# Nanobody edits against a YlxR family protein

The target is a YlxR family protein from the Terrabacteria group of bacteria. The site considered here is mostly helical, with a few strand and loop residues, and mixes many alanines with larger nonpolar, polar and charged side chains.

Target sequence: MAPRTGPERTCVGCRTSGSKLDLIRIVRTPHGEVRVDATGRAPGRGAYVHADRACATAAIAHGSLARSLRVGLRAEEAARLGNEIEREIERDVRR

The binder is a nanobody (VHH) with three variable loops, CDR1 to CDR3.

Starting sequence: QVQLVETGGGLVQPGGSLRLSCTASGFTLSDNEMRWVRQAPGKGLEWLSGIIGPKGKTTYADSVKGRFTISRDNAKNTLYLQMNSLQPDDTAVYFCAAIVFTDNWSNFEALAQEYWGQGTQVTVSS

Backbone model:
């Protein structure tokens, strides 16, 4: 099968681009909460990471995700987000 | 225990080439983030290039793009920096650095641990 196509986005973990279909969208909701956006259409400021552990961990650990979303992340918020991302990586692998 | 050992530095004439090697132990380098960084005499640290994750996504500082190439051999757990068209202002100690990731999200402060080699001297001189 040909590679997936769609709008390109830059991964904030590795700073390279990919198809939006190969990326996990992280959103800062209008209420200020930072969550995985499984739909790709949730309202709020978005950022993207590749669906792999190295890119996701780099994005959180280096602060590039927080900078892209214009938000400060507390440690417990980052931990919850990391667990959400891991679940999404596992779901994405099955597709 | 994590260890990084750089080799391949030395004296080279302007316009010449060198390949630096960094052999890693204590972690799998293709699962993590690796970087090349240099420090010229009397100057601060300058990030040059990075490679991250199993897909090997690479990035470069503008100052070396087109002249330097980061690569790795996962079977040997070794990172490389091919440096071409070297000039005297490339003279520096070159360091290999690793950002080793954990899966312990409960300990955010220890999510990534940074390790450095001891560096290898590169001197570009007539």
């Amino acid at each position: 099968m040909a590679p997936r196509t769609g709008p390109e986005r830059t991964c904030v973990g590795c700073r390279t681009s990919g198809s939006k279909l190969d990326l996990i969208r992280i959103v800062r909701t209008p209420h200020g909460e930072v969550r995985v956006d499984a739909t790709g259409r949730a309202p709020g400021r978005g950022a993207y990471v590749h669906a792999d552990r190295a890119c996701a961990t780099a994005a959180i650990a280096h602060g590039s995700l927080a900078r892209s979303l214009r938000v400060g992340l507390r440690a417990e918020e980052a931990a919850r987000l990391g667990n959400e991302i891991e679940r999404e990586i596992e779901r994405d692998v099955r597709r | 225990q994590v260890q990084l050992v750089e080799t391949g530095g030395g004296l080279v004439q302007p316009g010449g080439s060198l390949r630096l090697s960094c052999t890693a132990s204590g972690f799998t380098l293709s699962d993590n983030e690796m970087r090349w960084v240099r420090q010229a005499p009397g100057k601060g640290l300058e990030w040059l290039s990075g490679i991250i994750g199993p897909k090997g996504k690479t990035t470069y500082a503008d100052s070396v793009k087109g002249r330097f190439t980061i690569s790795r051999d996962n079977a040997k757990n070794t990172l490389y920096l091919q440096m071409n068209s070297l000039q005297p202002d490339d003279t520096a100690v070159y360091f290999c650095a690793a950002i080793v990731f954990t899966d312990n999200w409960s300990n955010f402060e220890a999510l990534a641990q940074e390790y450095w080699g001891q560096g290898t001297q590169v001197t570009v001189s007539s």

Every structure here is computed rather than measured, as is every verdict on whether an edit strengthens, weakens or maintains binding. Each round makes one edit to the parent sequence, meaning the best design so far. Residues are numbered sequentially along each chain, not by an antibody scheme.

## Round 1

Problem: What is the effect of changing leucine 111 to tryptophan in the binder's CDR3?

Solution: The edit is predicted to be damaging. It swaps a medium-sized aliphatic side chain for a bulky double ring. Neither the starting design nor this variant can be placed reliably on the target, so contacts cannot explain the result. Leu111 stays.

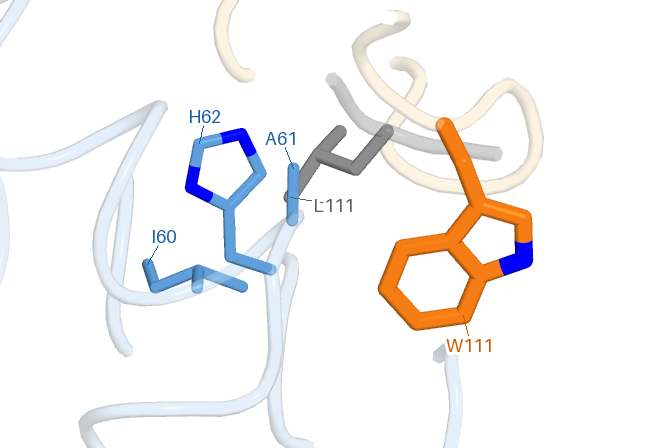
Leucine 111 to tryptophan, with the old side chain in gray, the new one in orange, and target Ile60, Ala61 and His62 in blue. Here and below, any dashes link polar atoms that lie close in one sampled model; the discussion ignores those that don't recur across predictions.

## Round 2

Problem: How does the binder fare on changing glutamate 114 to threonine, also in CDR3?

Solution: A damaging effect is predicted, and Glu114 is kept. Threonine removes a negative charge and brings a branch close to the backbone. With no dependable model of either complex, it is unclear which difference matters.

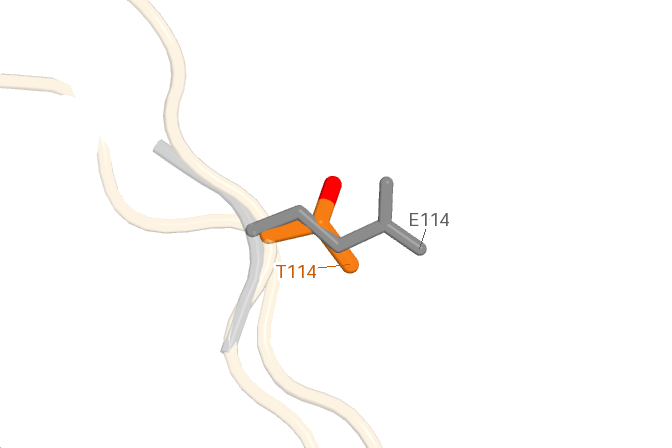
Glutamate 114 to threonine, with no target residue near enough to be drawn.

## Round 3

Problem: What follows from changing alanine 112 to leucine in CDR3?

Solution: Leucine is predicted to be damaging, so the parent sequence retains Ala112. A larger nonpolar group might disturb the loop's shape, but this is conjecture, since the binder's position is uncertain with either residue.

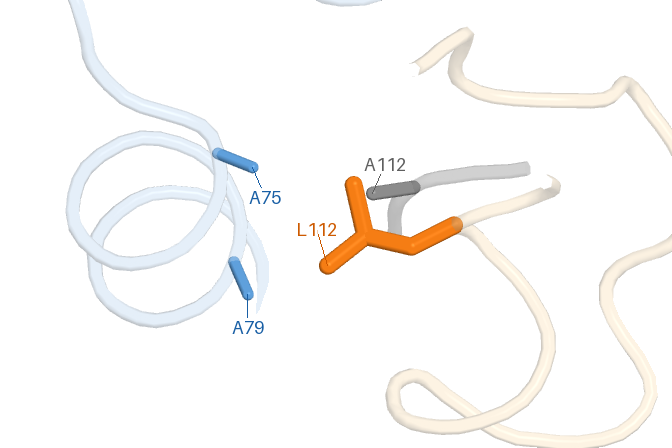
Alanine 112 to leucine, shown with target Ala75 and Ala79.

## Round 4

Problem: One CDR3 ring replaces another, phenylalanine 101 to histidine. What is the outcome?

Solution: The exchange is expected to be damaging. Histidine is smaller and more polar, so the position may prefer a hydrophobic ring, although neither design offers trustworthy contacts to support that reading. Phe101 remains.

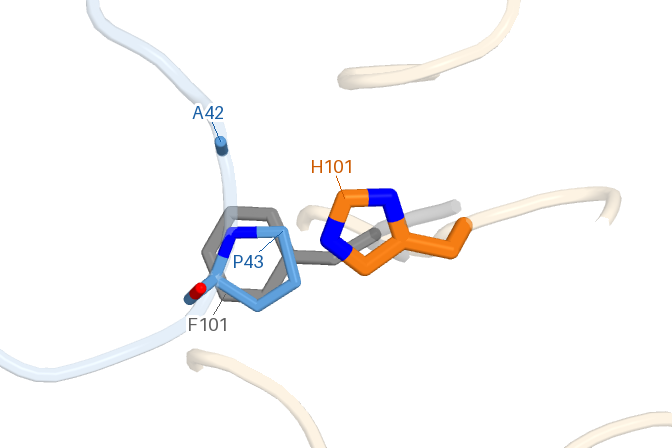
Phenylalanine 101 to histidine, shown with target Ala42 and Pro43.

## Round 5

Problem: In CDR1, what does changing arginine 35 to histidine do?

Solution: It is predicted to be damaging and is dropped. A long, positively charged side chain gives way to a shorter, mostly neutral ring. Both complexes are too uncertain to tie the loss to any target residue.

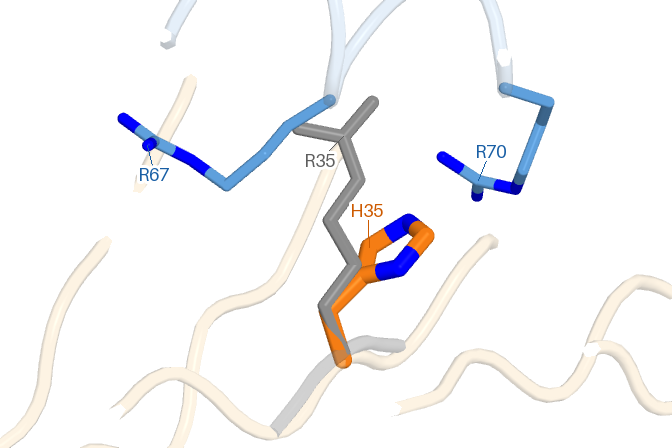
Arginine 35 to histidine, shown with target Arg67 and Arg70.

## Round 6

Problem: How does glycine 53 to lysine, in CDR2, compare with the parent sequence?

Solution: The prediction is that lysine is damaging, and Gly53 stays. Glycine fits tight spaces and allows backbone turns that other residues resist. Either property could matter, but no reliable binding arrangement is available to distinguish them.

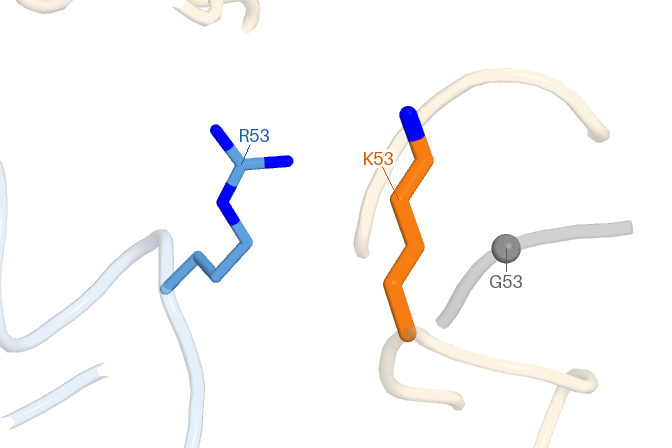
Binder glycine 53 to lysine, shown with the target's Arg53.

## Round 7

Problem: What happens on changing proline 54 to lysine in CDR2?

Solution: This edit is predicted to be advantageous. With Pro54 the binder has no settled position on the target, whereas the variant does, and its Lys54 forms a backbone hydrogen bond with Asp52 in a target loop.

Lysine beside aspartate might suggest a salt bridge, but the modelled contact involves the backbone. Proline restricts the main chain and lacks an amide hydrogen, so removing it may matter more than adding a charge. Lys54 joins the parent sequence.

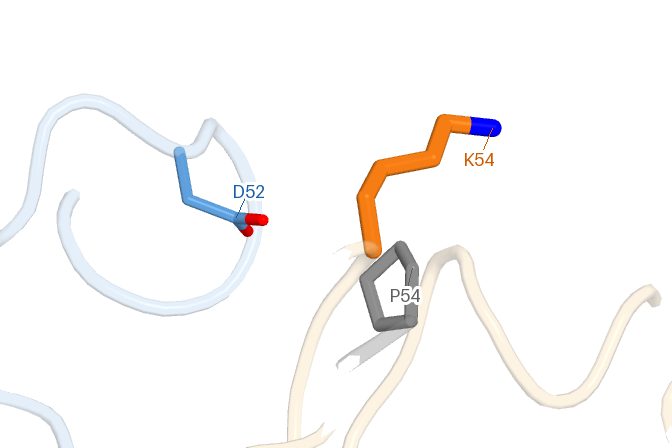
Proline 54 to lysine, shown with target Asp52.

## Round 8

Problem: With Lys54 in place, what comes of changing tryptophan 105 to glutamine in CDR3?

Solution: Glutamine is predicted to be severely damaging. In the parent sequence, Trp105 lies against the target's helical residues Thr57, Ile60, Ala79 and Gly82. After the edit, the binder can no longer be placed with confidence. Small residues such as alanine and glycine probably leave a shallow hollow that a broad ring covers far better than a slim, polar amide. Trp105 is kept.

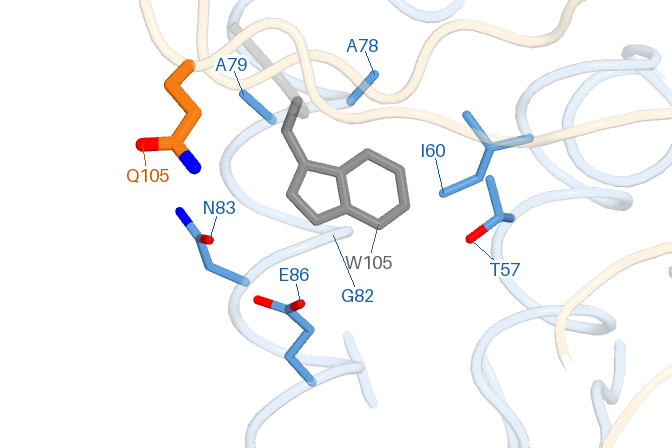
Tryptophan 105 to glutamine, among target residues including Thr57, Ile60, Ala79 and Gly82.

## Round 9

Problem: At the same position, what is the result of tryptophan 105 to serine?

Solution: A strongly damaging effect is predicted here too. The ring's contacts with target Thr57, Ile60, Ala79 and Gly82 give way to an ill-defined complex. Serine is presumably too short and polar to span that surface, and the parent sequence is unchanged.

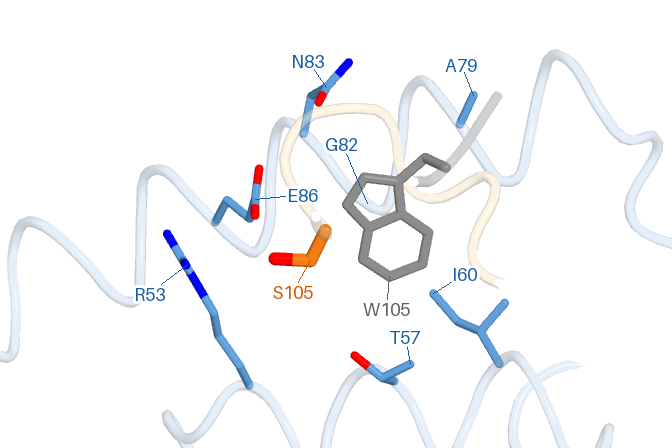
Tryptophan 105 to serine, with target residues including Thr57, Ile60, Gly82 and Glu86.

## Round 10

Problem: How does the design respond to glycine 53 to glutamate in CDR2?

Solution: The edit is expected to be highly damaging. Binder Gly53 only grazes target Asp52 and Ala54, and the glutamate variant has no dependable placement. Since lysine also fares poorly here, in the starting design, a need for small size or backbone freedom would fit both results. Repulsion from target Asp52 may add to glutamate's cost. Gly53 is retained.

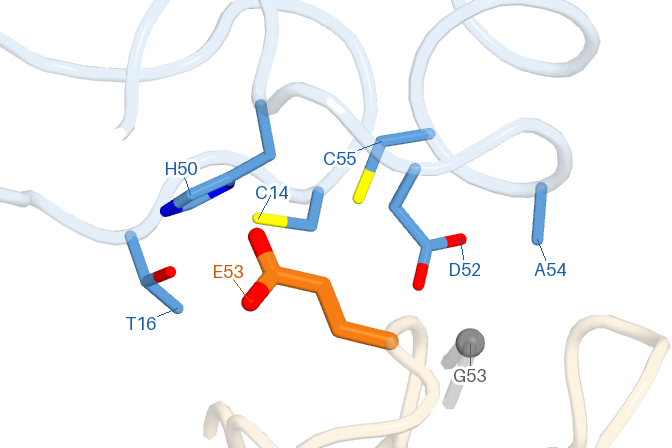
Glycine 53 to glutamate, with target residues including His50, Asp52, Ala54 and Cys55.

## Round 11

Problem: What does changing phenylalanine 108 to isoleucine do in CDR3?

Solution: Isoleucine is predicted to be advantageous and is carried forward. Binder Phe108 rests against target Ile60 and Ala78, while Ile108 keeps only the contact with Ala78. The contacts alone therefore do not explain the gain. A more compact hydrophobic side chain may simply sit more comfortably against the helix, so touching more residues is not a goal in itself.

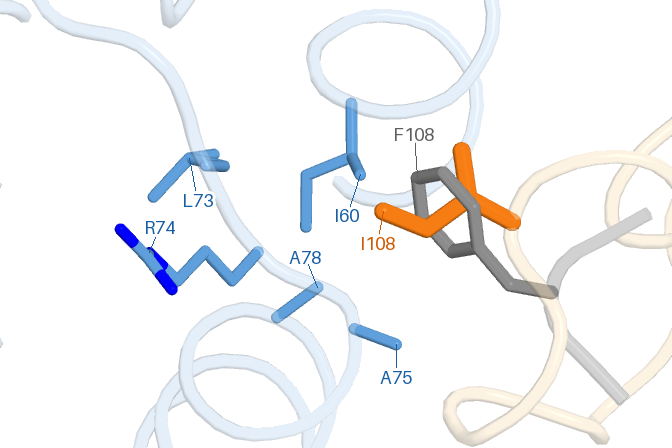
Phenylalanine 108 to isoleucine, with target residues including Ile60, Leu73 and Ala78.

## Round 12

Problem: The parent sequence now holds Lys54 and Ile108. What is the effect of lysine 57 to tyrosine in CDR2?

Solution: An advantageous effect is predicted. Binder Lys57 lies against target Cys14 and His50, and Tyr57 keeps both partners while also reaching Cys55. A flat aromatic ring plausibly suits the cysteine sulfurs and histidine ring better than a flexible, charged chain does.

Elsewhere, binder Asp103 no longer sits close to target Glu86, and separating these negative charges may also help. Tyr57 enters the parent sequence.

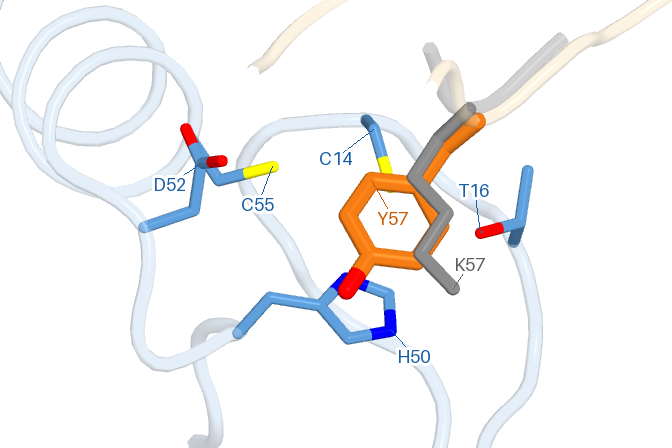
Lysine 57 to tyrosine, with target residues including Cys14, His50 and Cys55.

## Round 13

Problem: What follows from changing tryptophan 105 to arginine in CDR3?

Solution: Arginine is predicted to be severely damaging. In the current parent sequence, Trp105 covers target Thr57, Ile60, Ala79 and Gly82 and also forms a hydrogen bond with Glu86. Arginine could in principle pair with that glutamate, yet the variant yields no convincing complex. Together with glutamine and serine, this suggests that length and hydrogen bonding cannot replace a wide hydrophobic face. Trp105 stays.

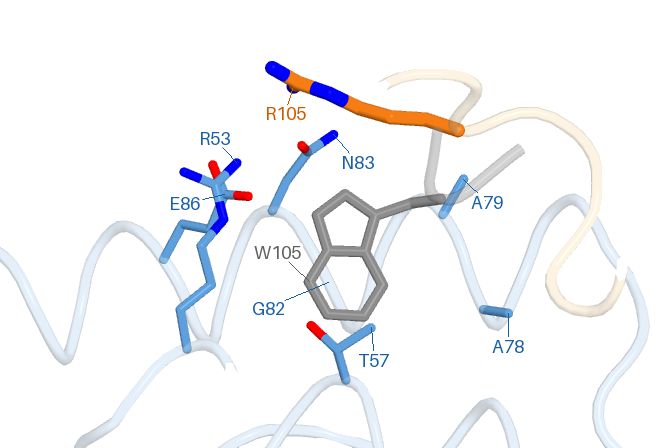
Tryptophan 105 to arginine, with target residues including Thr57, Ala79, Gly82 and Glu86.

## Round 14

Problem: How does phenylalanine 101 to asparagine, in CDR3, affect the design?

Solution: It is predicted to be damaging. Binder Phe101 sits on a helical patch formed by target Ala54, Thr57 and Ala58. Asn101 instead touches target Arg53 and Thr57 and forms hydrogen bonds with both.

Other contacts shift as well: binder Asp103 again approaches the like-charged target Glu86, and binder Trp105 trades target Ala79 for Ala56. The new hydrogen bonds apparently do not repay these shifts and the lost cover over the alanines. Phe101 is kept.

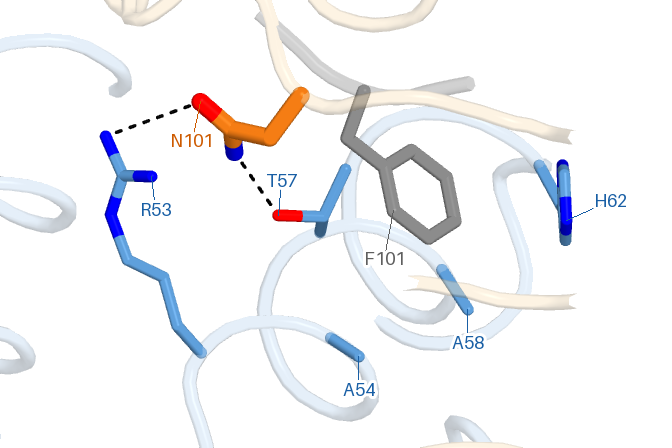
Phenylalanine 101 to asparagine, with target residues including Arg53, Ala54, Thr57 and Ala58.

## Round 15

Problem: What if the edit is instead phenylalanine 101 to aspartate?

Solution: The predicted effect is strongly damaging, and Phe101 again remains. Its contacts with target Ala54, Thr57 and Ala58 are lost along with any reliable placement of the binder. Burying a charge against this largely nonpolar patch is likely to be costly, which would explain why aspartate does worse than the similarly sized asparagine. Histidine's earlier result fits the same preference for a nonpolar side chain.

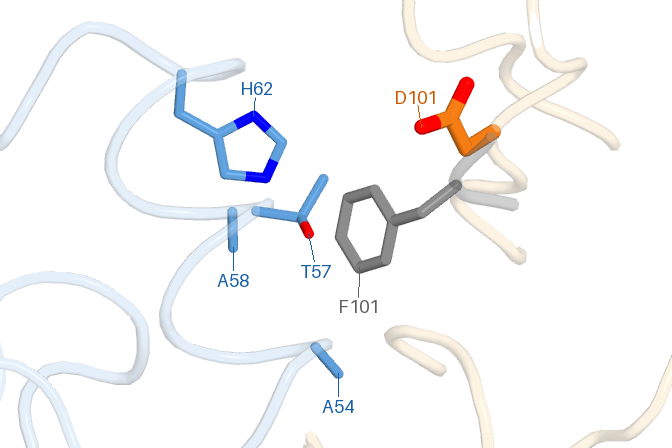
Phenylalanine 101 to aspartate, shown with target Ala54, Thr57, Ala58 and His62.

## Round 16

Problem: In CDR3, what is the outcome of serine 106 to tryptophan?

Solution: The edit is predicted to be tolerated, leaving the design about level with the parent sequence. Binder Ser106 just brushes target Ala75 and Ala79, whereas Trp106 makes fuller contact with Ala79. The position may lie at the rim of the interface, where bulk fits but earns little. With no clear gain, Ser106 stays.

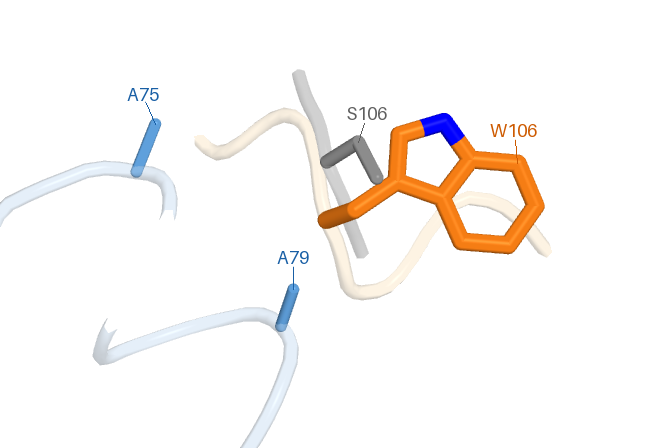
Serine 106 to tryptophan, shown with target Ala75 and Ala79.

## Round 17

Problem: What happens on changing isoleucine 108 to valine in CDR3?

Solution: Valine is expected to be tolerated, with essentially no change. Binder Ile108 touches target Ala78, and Val108 touches both Ala78 and Ala79. Meanwhile, binder Asp103 gains a backbone hydrogen bond to target Arg53, and binder Trp105 loses its contact with Ala79. These differences may cancel, and either compact branched residue seems to suit the position. The parent sequence keeps Ile108.

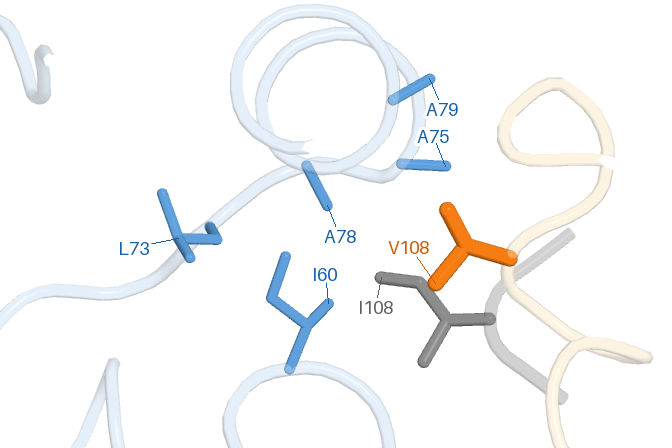
Isoleucine 108 to valine, with target residues including Ile60, Ala78 and Ala79.

## The resulting design

The best design overall carries proline 54 to lysine, lysine 57 to tyrosine and phenylalanine 108 to isoleucine. It is predicted to be far better than the start, and its interface is modelled with moderate confidence.

Final sequence: QVQLVETGGGLVQPGGSLRLSCTASGFTLSDNEMRWVRQAPGKGLEWLSGIIGKKGYTTYADSVKGRFTISRDNAKNTLYLQMNSLQPDDTAVYFCAAIVFTDNWSNIEALAQEYWGQGTQVTVSS

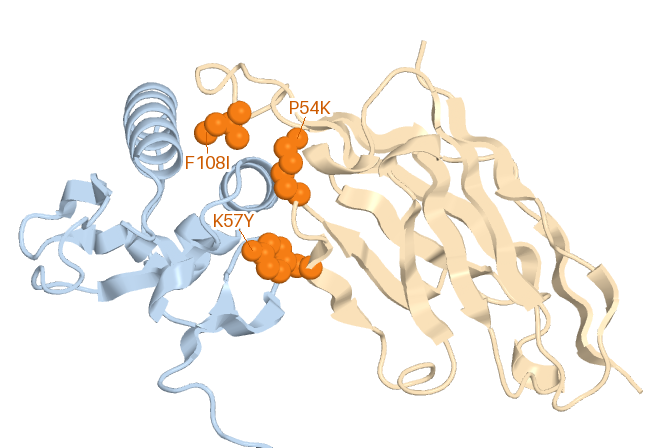
The whole final complex, with the target in pale blue, the binder in pale orange and the side chains that differ from the start as orange spheres.

## What this target wants from a binder

The predictions favor hydrophobic CDR3 side chains against the target's alanine-rich helices. Binder Trp105 supplies a broad ring over target Thr57, Ile60, Ala79 and Gly82, and binder Phe101 a nonpolar ring over target Ala54, Thr57 and Ala58. Position 108 suits isoleucine or valine against target Ala78, while binder Leu111 rests on target Thr57, Ile60 and Ala61.

In CDR2, they favor glycine at 53, lysine over proline at 54 with a backbone hydrogen bond to target Asp52, and tyrosine at 57 against target Cys14, His50 and Cys55.

Other modelled contacts are untested by edits: binder Ile52 touches target Cys14, Ala54 and Cys55, binder Glu33 forms a hydrogen bond with target His62, and binder Asp103 makes a salt bridge with target Arg53.

The predictions argue most strongly against polar or charged replacements at binder positions 101 and 105, and against long, charged side chains at 53. They also disfavor extra bulk at 111 and 112 and the replacements tried for Arg35 and Glu114, though without a clear structural reason.